A phenylalanine stands out midway along a helix crowded with charged residues. That helix and a nearby loop form the site on our target, a ParB/Sulfiredoxin domain-containing protein from Candidatus Shapirobacteria.

Target: MTERMVKLDKNVIFPTGYPRKESSINVGRVTRLEDLSLWDIMVDDIDGLLFVFEGNHRVGRALELAEGQEIPLDVERVSFQRKAEILAFQDKMANNGIRNYPDFIQRMQQLRKEK

Starting nanobody: QVQLVESGGGSVQAGGSLRLSCAASGNSASTYVAGWFRQAPGKEREGVAALSYRRGTTYYADSVKGRFTVSLDNAKNTVYLQMNSLKPEDTALYYCAAITALPGADRRHEWVIWYWGQGTQVTVSA

Predicted structure:
């Protein structure tokens, strides 16, 4: 893992998890990027695209708050086997309506409003 | 349980073509990706190509890009690897692989199950 400053860009960074209600509410309480805990956010680099391994909700919130700014991420280049696993999970998520961070964020917003 | 059976291997001269097939049987409803790996004698197994079932997204090893094409026939539950412009360094035992998910898994690192075929030999002579 190598820490890098990475621009928050919804066309480059992709989620690899489903939004969860409690996590969506928790990150929603943070209203400024500098107040968001960015510790140990980990991403996999596949040909310049970044797939979040750990920190899906925090990255989603960071994109809501300050797209275009840079944040520290632990970036890892991955094996072919790991790439195939990421493809599999992306296909699973897309089957359930989550293809990218705009979809992920929209679902987080919905979950925050549910009773 | 998914069972995978490869076929289509054989011997060919450099510059030739082969098409490998991987027939899947069993409970394949939860399969999301199929792929091809290969292993030459004395070398580590390496990934060759992968394809997502629903999105059709493909990924190829750099050494085969432009020469190999992975595809899926949903009606036959069969994954193919079309290998063109074969080189002697493509000689290897080729394995089909499938990735399934556990029901209810919400995070990528909690859900992966791999299934492997027995392999089919490809030999490319100069």
């Amino acid at each position: 893992m190598t820490e890098r400053m990475v621009k928050l860009d919804k066309n480059v960074i992709f989620p690899t998890g489903y939004p969860r209600k409690e996590s969506s509410i928790n990150v929603g309480r943070v209203t400024r990027l500098e107040d968001l805990s960015l510790w140990d956010i980990m991403v996999d680099d596949i040909d310049g695209l970044l797939f979040v391994f750990e920190g899906n909700h925090r990255v989603g919130r960071a994109l809501e708050l300050a797209e275009g700014q840079e944040i520290p991420l632990d970036v890892e280049r991955v094996s072919f086997q790991r790439k195939a696993e990421i493809l599999a999970f992306q296909d699973k998520m897309a089957n359930n309506g989550i293809r990218n961070y705009p979809d992920f964020i929209q679902r987080m917003q919905q979950l925050r409003k549910e009773k | 349980q998914v069972q995978l059976v490869e076929s289509g291997g054989g011997s060919v001269q450099a510059g030739g073509s082969l098409r490998l097939s991987c027939a899947a049987s069993g409970n394949s409803a939860s399969t999301y990706v199929a792929g091809w790996f290969r292993q030459a004698p004395g070398k580590e197994r390496e990934g060759v190509a992968a394809l997502s079932y629903r999105r059709g997204t493909t990924y190829y090893a750099d050494s085969v890009k432009g020469r190999f094409t992975v595809s899926l026939d949903n009606a036959k539950n069969t994954v193919y690897l079309q290998m063109n412009s074969l080189k002697p360094e493509d000689t290897a035992l080729y394995y089909c692989a499938a990735i399934t998910a556990l029901p209810g898994a919400d995070r990528r690192h909690e859900w992966v199950i791999w299934y492997w075929g027995q392999g089919t030999q490809v030999t490319v002579s100069a």

Nothing here is measured; the structures and binding effects are all computational predictions. Numbering runs sequentially along each chain, not by an antibody scheme, which makes that phenylalanine target Phe89. Mutated residues always belong to the binder, and the partners they touch to the target. The baseline is the best design so far.

## Variant 1: CDR3

A101I+L102P+R108E+H109M changes four loop residues. Ala101 touches Lys92, Leu102 has no steady partner, and His109 meets Phe53. Arg108 contacts Thr16, Phe53, Ile86 and Phe89 and pairs with Asp44, but lies near Arg82.

Predicted binding is stronger, and this becomes the baseline. Ile101 adds Ala88 and Phe89, Pro102 grazes Lys92, Glu108 hydrogen-bonds to Asn56, and Met109 adds Arg82 and Phe89. Hydrophobic cover for Phe89 may help, though no mutation is isolated.

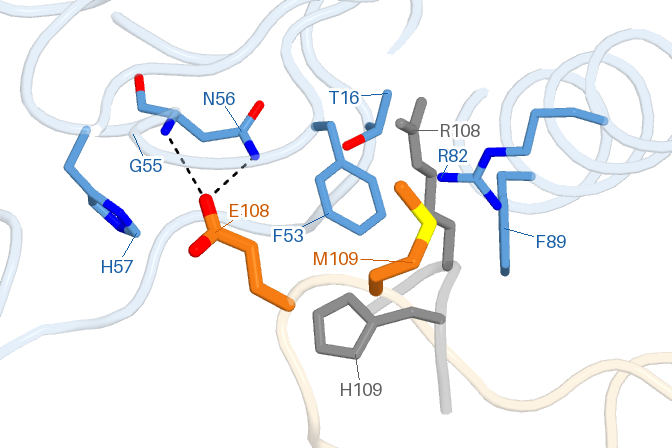
R108E+H109M near Phe53, Asn56 and Phe89, the old binder overlaid on the new pose, with old side chains gray, new ones orange and target residues blue. Only one of the repeated predictions is pictured each time, with dashes for its possible hydrogen bonds; the description keeps to bonds found in a majority of the models.

## Variant 2: Two phenylalanines

Y32F+D106F alters Tyr32 in CDR1, which lies against Ala88, Asp91 and Lys92, and Asp106, whose backbone bonds to Arg20.

Predicted binding is essentially unchanged, so the baseline stays. Phe32 keeps the same partners, suggesting the hydroxyl is dispensable, while Phe106 meets Tyr18.

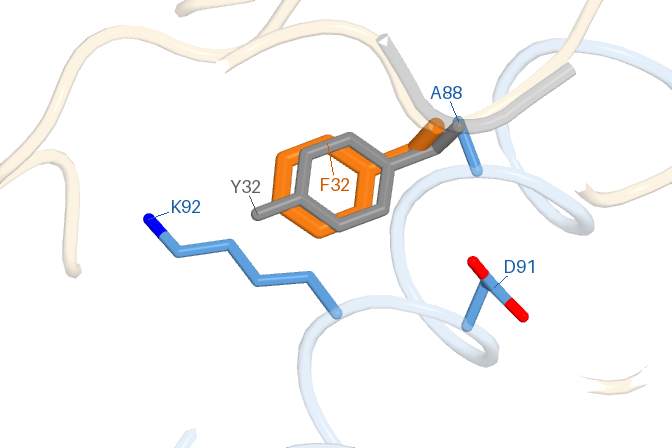
Y32F beside target Ala88, Asp91 and Lys92.

## Variant 3: Positions 52 and 112

In S52R+V112I, the CDR2 serine touches Leu87 and hydrogen-bonds to Asp91; the valine contacts Glu85 and Phe89.

The pair is predicted to stabilize the complex and is kept. Arg52 retains Leu87 and forms a salt bridge with Asp91, while Ile112 touches only Glu85. The charge pair is a plausible source of the gain.

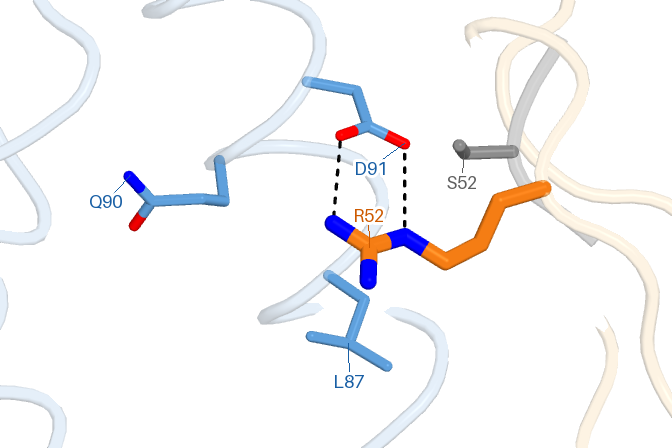
S52R with target Leu87 and Asp91.

## Variant 4: Positions 99 and 106

I99T+D106W replaces Ile99, nestled against Ala84, Glu85 and Ala88, and Asp106, now beside Tyr18.

This is a far poorer predicted binder and is dropped. No reliable pose emerges. Threonine may be too small and polar for the alanine patch, or the tryptophan too bulky.

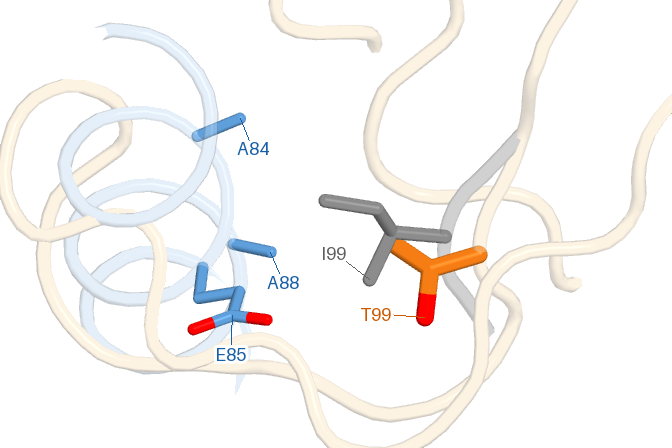
I99T overlaid on the earlier pose, by target Ala84, Glu85 and Ala88.

## Variant 5: Positions 52 and 109

R52V+M109H exchanges the arginine paired with Asp91 and the methionine lying among Arg82, Glu85, Ile86 and Phe89.

The variant underperforms in silico and is set aside. Val52 touches Asp91 without a countercharge, and His109 contacts only Phe53. Losing either the salt bridge or the helix packing could account for it.

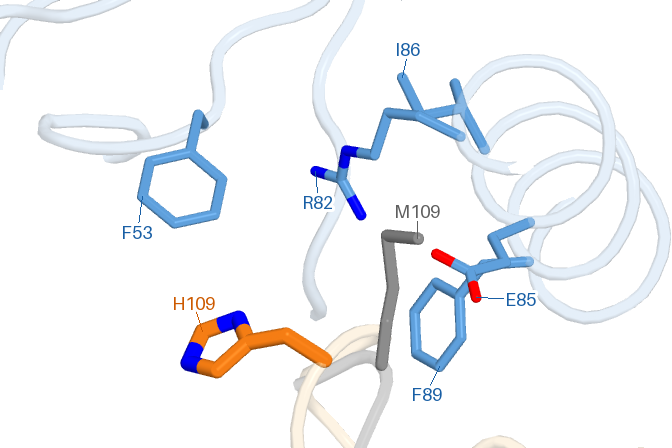
M109H among target Phe53, Ile86 and Phe89.

## Variant 6: Two isoleucines

I99R+I112F changes two residues that touch Glu85, with Ile99 also covering Ala84 and Ala88.

Predicted binding is much weaker, and the baseline stands. The binder cannot be placed with confidence. As in variant 4, losing a hydrophobe at 99 is a suspect, but neither variant tests it alone.

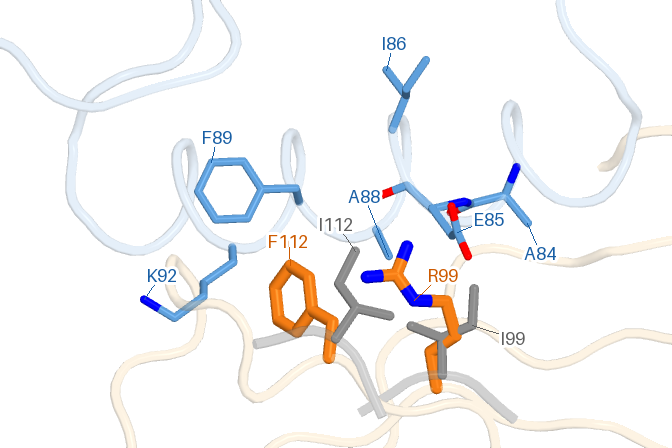
I99R+I112F overlaid on the earlier pose, near target Ala84, Glu85 and Ala88.

## Variant 7: All three loops

Y32R+Y59T+R107S+I112G replaces Tyr32 by Ala88, Arg107 by Arg20, Ile112 on Glu85, and Tyr59, which spans Phe80, Lys83, Ala84 and Leu87.

The set is predicted to destabilize the complex severely and is discarded. Without a trustworthy pose, contacts cannot explain it, although removing two aromatic rings probably costs packing.

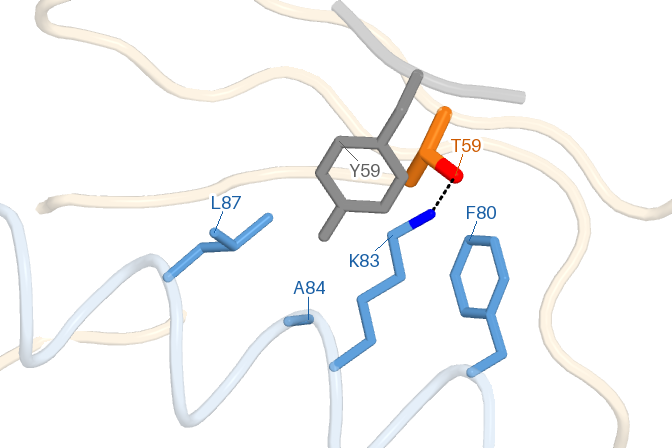
Y59T with target Phe80, Lys83, Ala84 and Leu87.

## Variant 8: Positions 105 and 107

A105T+R107L involves Ala105, whose backbone bonds to Lys92, and Arg107, which rests against the likewise positive Arg20.

It outperforms the baseline in silico and replaces it. Thr105 reaches Tyr18 and Asn96, Leu107 brushes Tyr18, Phe89 and Lys92, and binder Gly104 takes up a backbone bond to Lys92. Relieved repulsion and new packing may both contribute.

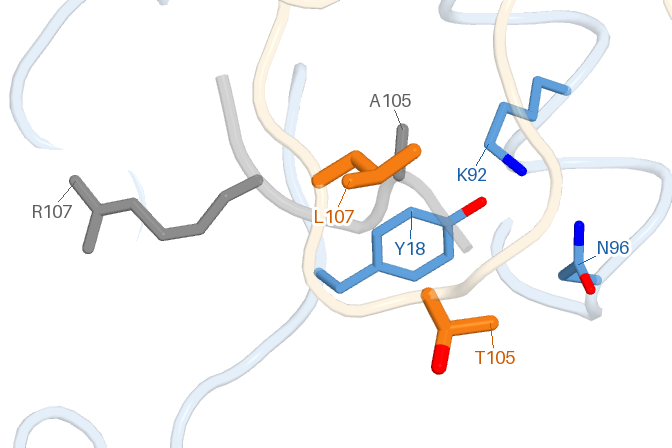
A105T+R107L near target Tyr18, Lys92 and Asn96, the old binder overlaid on the new pose.

## Variant 9: Positions 59 and 107

Y59F+L107V trims Tyr59, which hydrogen-bonds to the Ala84 backbone, and Leu107, in light contact with Tyr18, Phe89 and Lys92.

The result is a better predicted binder, and both mutations carry forward. Phe59 covers Phe80, Lys83, Ala84 and Leu87 without that bond. Val107 settles against the leucine's three partners, and the backbones of binder residues 105 and 107 bond to Arg20. The shorter side chain may let CDR3 seat more closely.

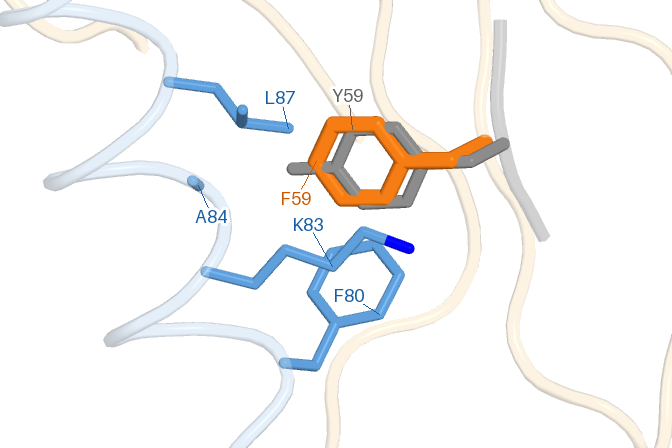
Y59F against target Phe80, Lys83, Ala84 and Leu87.

## Variant 10: Positions 107 and 112

V107W+I112K enlarges that valine between Tyr18, Phe89 and Lys92, and puts a charge where Ile112 meets Glu85.

Predicted binding weakens, so neither is kept. Trp107 shifts toward Thr16, Phe53 and Ile86, Lys112 finds no lasting partner, and binder Pro102 and Gly104 lose their bonds to Lys92. The large ring probably rearranges the loop.

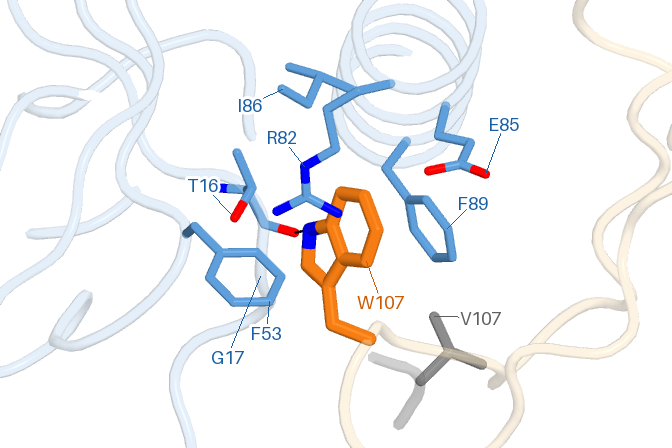
V107W near target Thr16, Phe53 and Phe89, the old binder overlaid on the new pose.

## Variant 11: Positions 32 and 59

Y32M+F59Y swaps the ring lying on Ala88, Asp91 and Lys92, and restores the hydroxyl to the ring beside Phe80.

It underperforms badly in silico, leaving the baseline in place. Both positions keep their partners, so local contacts explain little, though binder Gly104 loses Lys92 and Thr105 loses Tyr18 and Arg20. Since earlier baselines carry Tyr59, I suspect Met32 more.

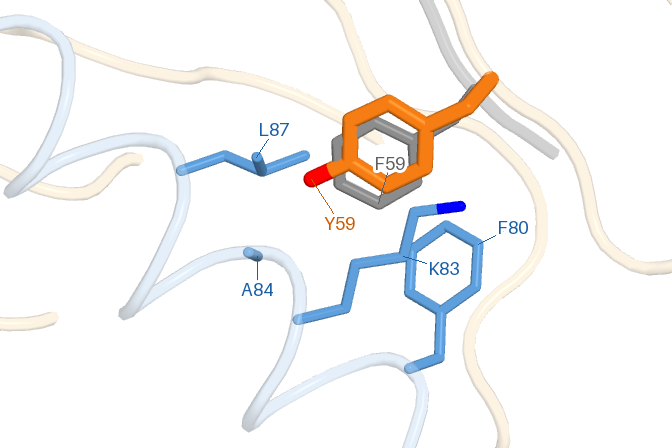
F59Y beside target Phe80, Lys83, Ala84 and Leu87.

## Variant 12: Two charges

F59E+I112R puts an acid where Phe59 touches Lys83 and its nonpolar neighbours, and a base where Ile112 touches Glu85.

Predicted binding is far weaker, and the pair is rejected. Both salt bridges form, but Glu59 gives up Phe80, Ala84 and Leu87 and approaches the negative Asp47. Surface ion pairs compete with water, and apparently cannot repay the lost packing.

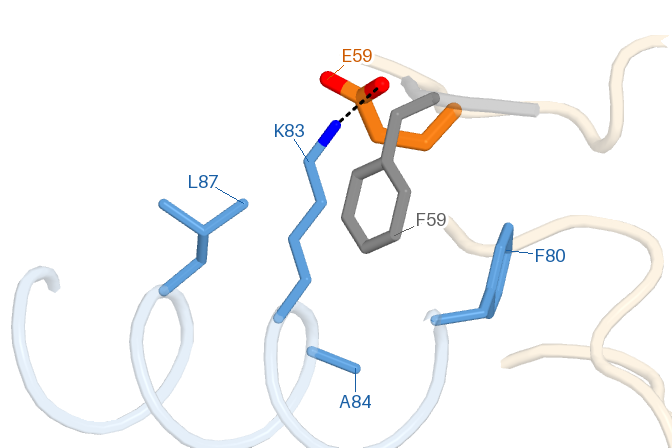
F59E with target Phe80, Lys83 and Leu87.

## Variant 13: Two valines

Y32V+A50V shrinks Tyr32, over Ala88, Asp91 and Lys92, and enlarges Ala50, against Phe80.

Together they are predicted to destabilize the complex greatly, and the baseline holds. Val32 reaches only Ala88, Val50 still meets Phe80, and CDR3 loses backbone bonds to Lys92 and Arg20. The tyrosine may help position Lys92, though crowding at 50 is also possible.

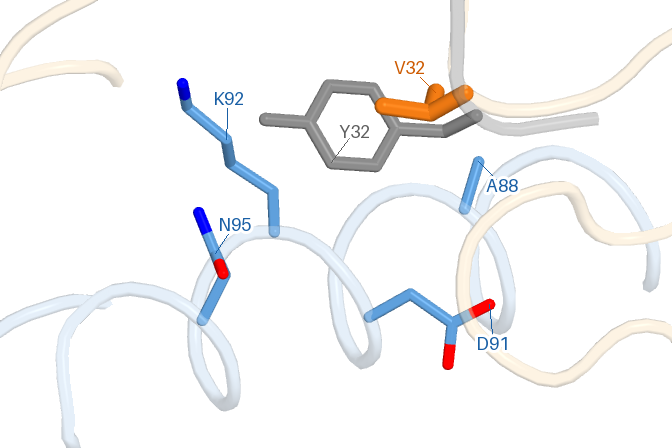
Y32V near target Ala88, Asp91 and Lys92.

## Variant 14: Positions 32 and 54

Y32Q+R54T changes two neighbours of target Asp91; Arg54 also touches Ala94 and hydrogen-bonds to Asn95.

This makes a poorer predicted binder, which is not retained. Gln32 loses Asp91, Thr54 only skims Asp91 and Asn95, and the same CDR3 backbone bonds disappear. Thinner coverage of this end of the helix is a likely cause.

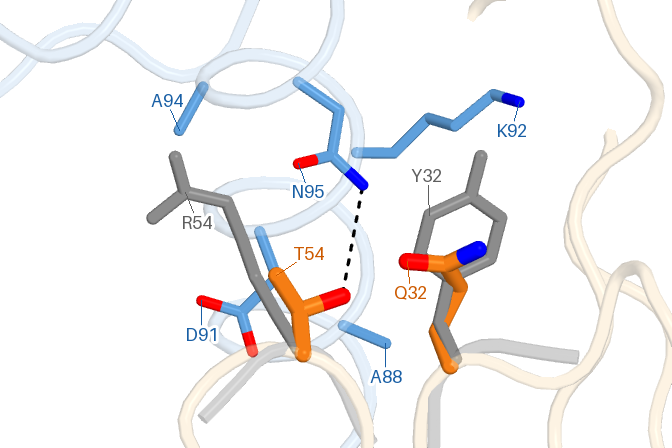
Y32Q+R54T around target Asp91, Lys92 and Asn95.

## Variant 15: Two asparagines

R52N+R54N replaces both arginines at Asp91, the first also touching Leu87 and the second Ala94 and Asn95.

In silico the variant underperforms by a wide margin, so the arginines stay. Asn52 hydrogen-bonds to Asp91 and Asn54 to Asn95, but they miss Leu87 and Ala94. Binder Arg55 now pairs with Asp91, which suggests that reach matters as well as charge.

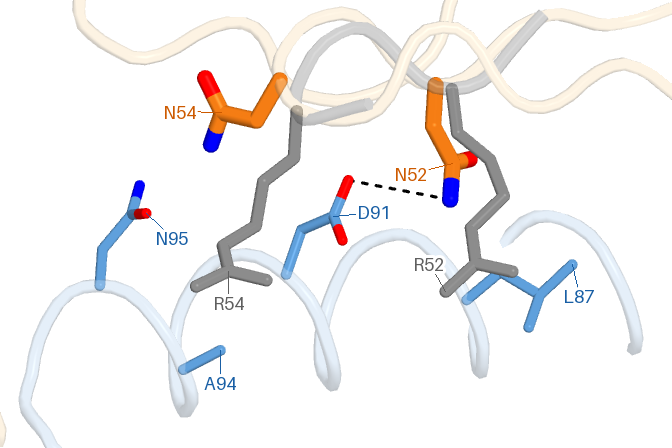
R52N+R54N by target Leu87, Asp91, Ala94 and Asn95.

## Variant 16: Positions 32 and 105

Y32R+T105I alters the tyrosine beside Asp91 and Lys92, and the threonine that touches Tyr18 and Asn96 and bonds through its backbone to Arg20.

Predicted binding is weaker, and the baseline is unchanged. Arg32 loses Asp91 and brings positive charge next to Lys92. Ile105 keeps its packing, but the backbone bonds from 105 and 107 to Arg20 vanish. Either effect could be responsible.

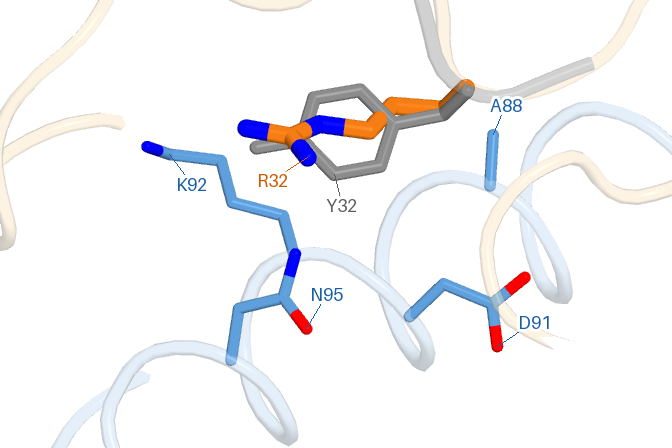
Y32R beside target Ala88, Asp91 and Lys92.

## The resulting design

Variant 9 is the best overall and a far better predicted binder than the start, with a confidently modelled interface. It carries S52R+Y59F+A101I+L102P+A105T+R107V+R108E+H109M+V112I.

Final sequence: QVQLVESGGGSVQAGGSLRLSCAASGNSASTYVAGWFRQAPGKEREGVAALRYRRGTTFYADSVKGRFTVSLDNAKNTVYLQMNSLKPEDTALYYCAAITIPPGTDVEMEWIIWYWGQGTQVTVSA

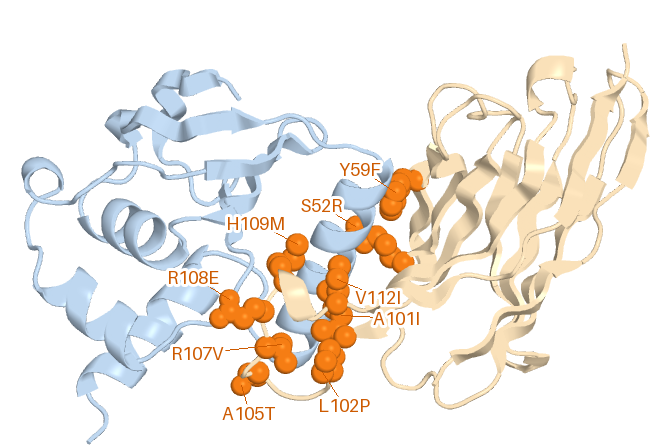
The final complex, with the target pale blue, the binder pale orange and side chains that differ from the start as orange spheres.

## What this target wants

Because mutations always come in groups, preferences at single positions are inferences. The predictions favor hydrophobic cover along the target helix: phenylalanine at binder position 59 over Phe80 and Leu87, isoleucine at 99 over Ala84 and Ala88, and an aromatic ring at 32 beside Lys92. Binder Ile101, Val107 and Met109 surround Phe89, while Ile112 and the unmutated Trp114 meet Glu85.

Among polar contacts, they favor arginines at 52 and 54 around Asp91, threonine at 105 by Tyr18, and a CDR3 backbone placed to bond with Lys92 and Arg20. They disfavor losing the rings at 32 and 59, shortening those arginines, bulk or positive charge at 107, and trading the hydrophobes at 59, 99 or 112 for polar or charged residues, even where a salt bridge can form.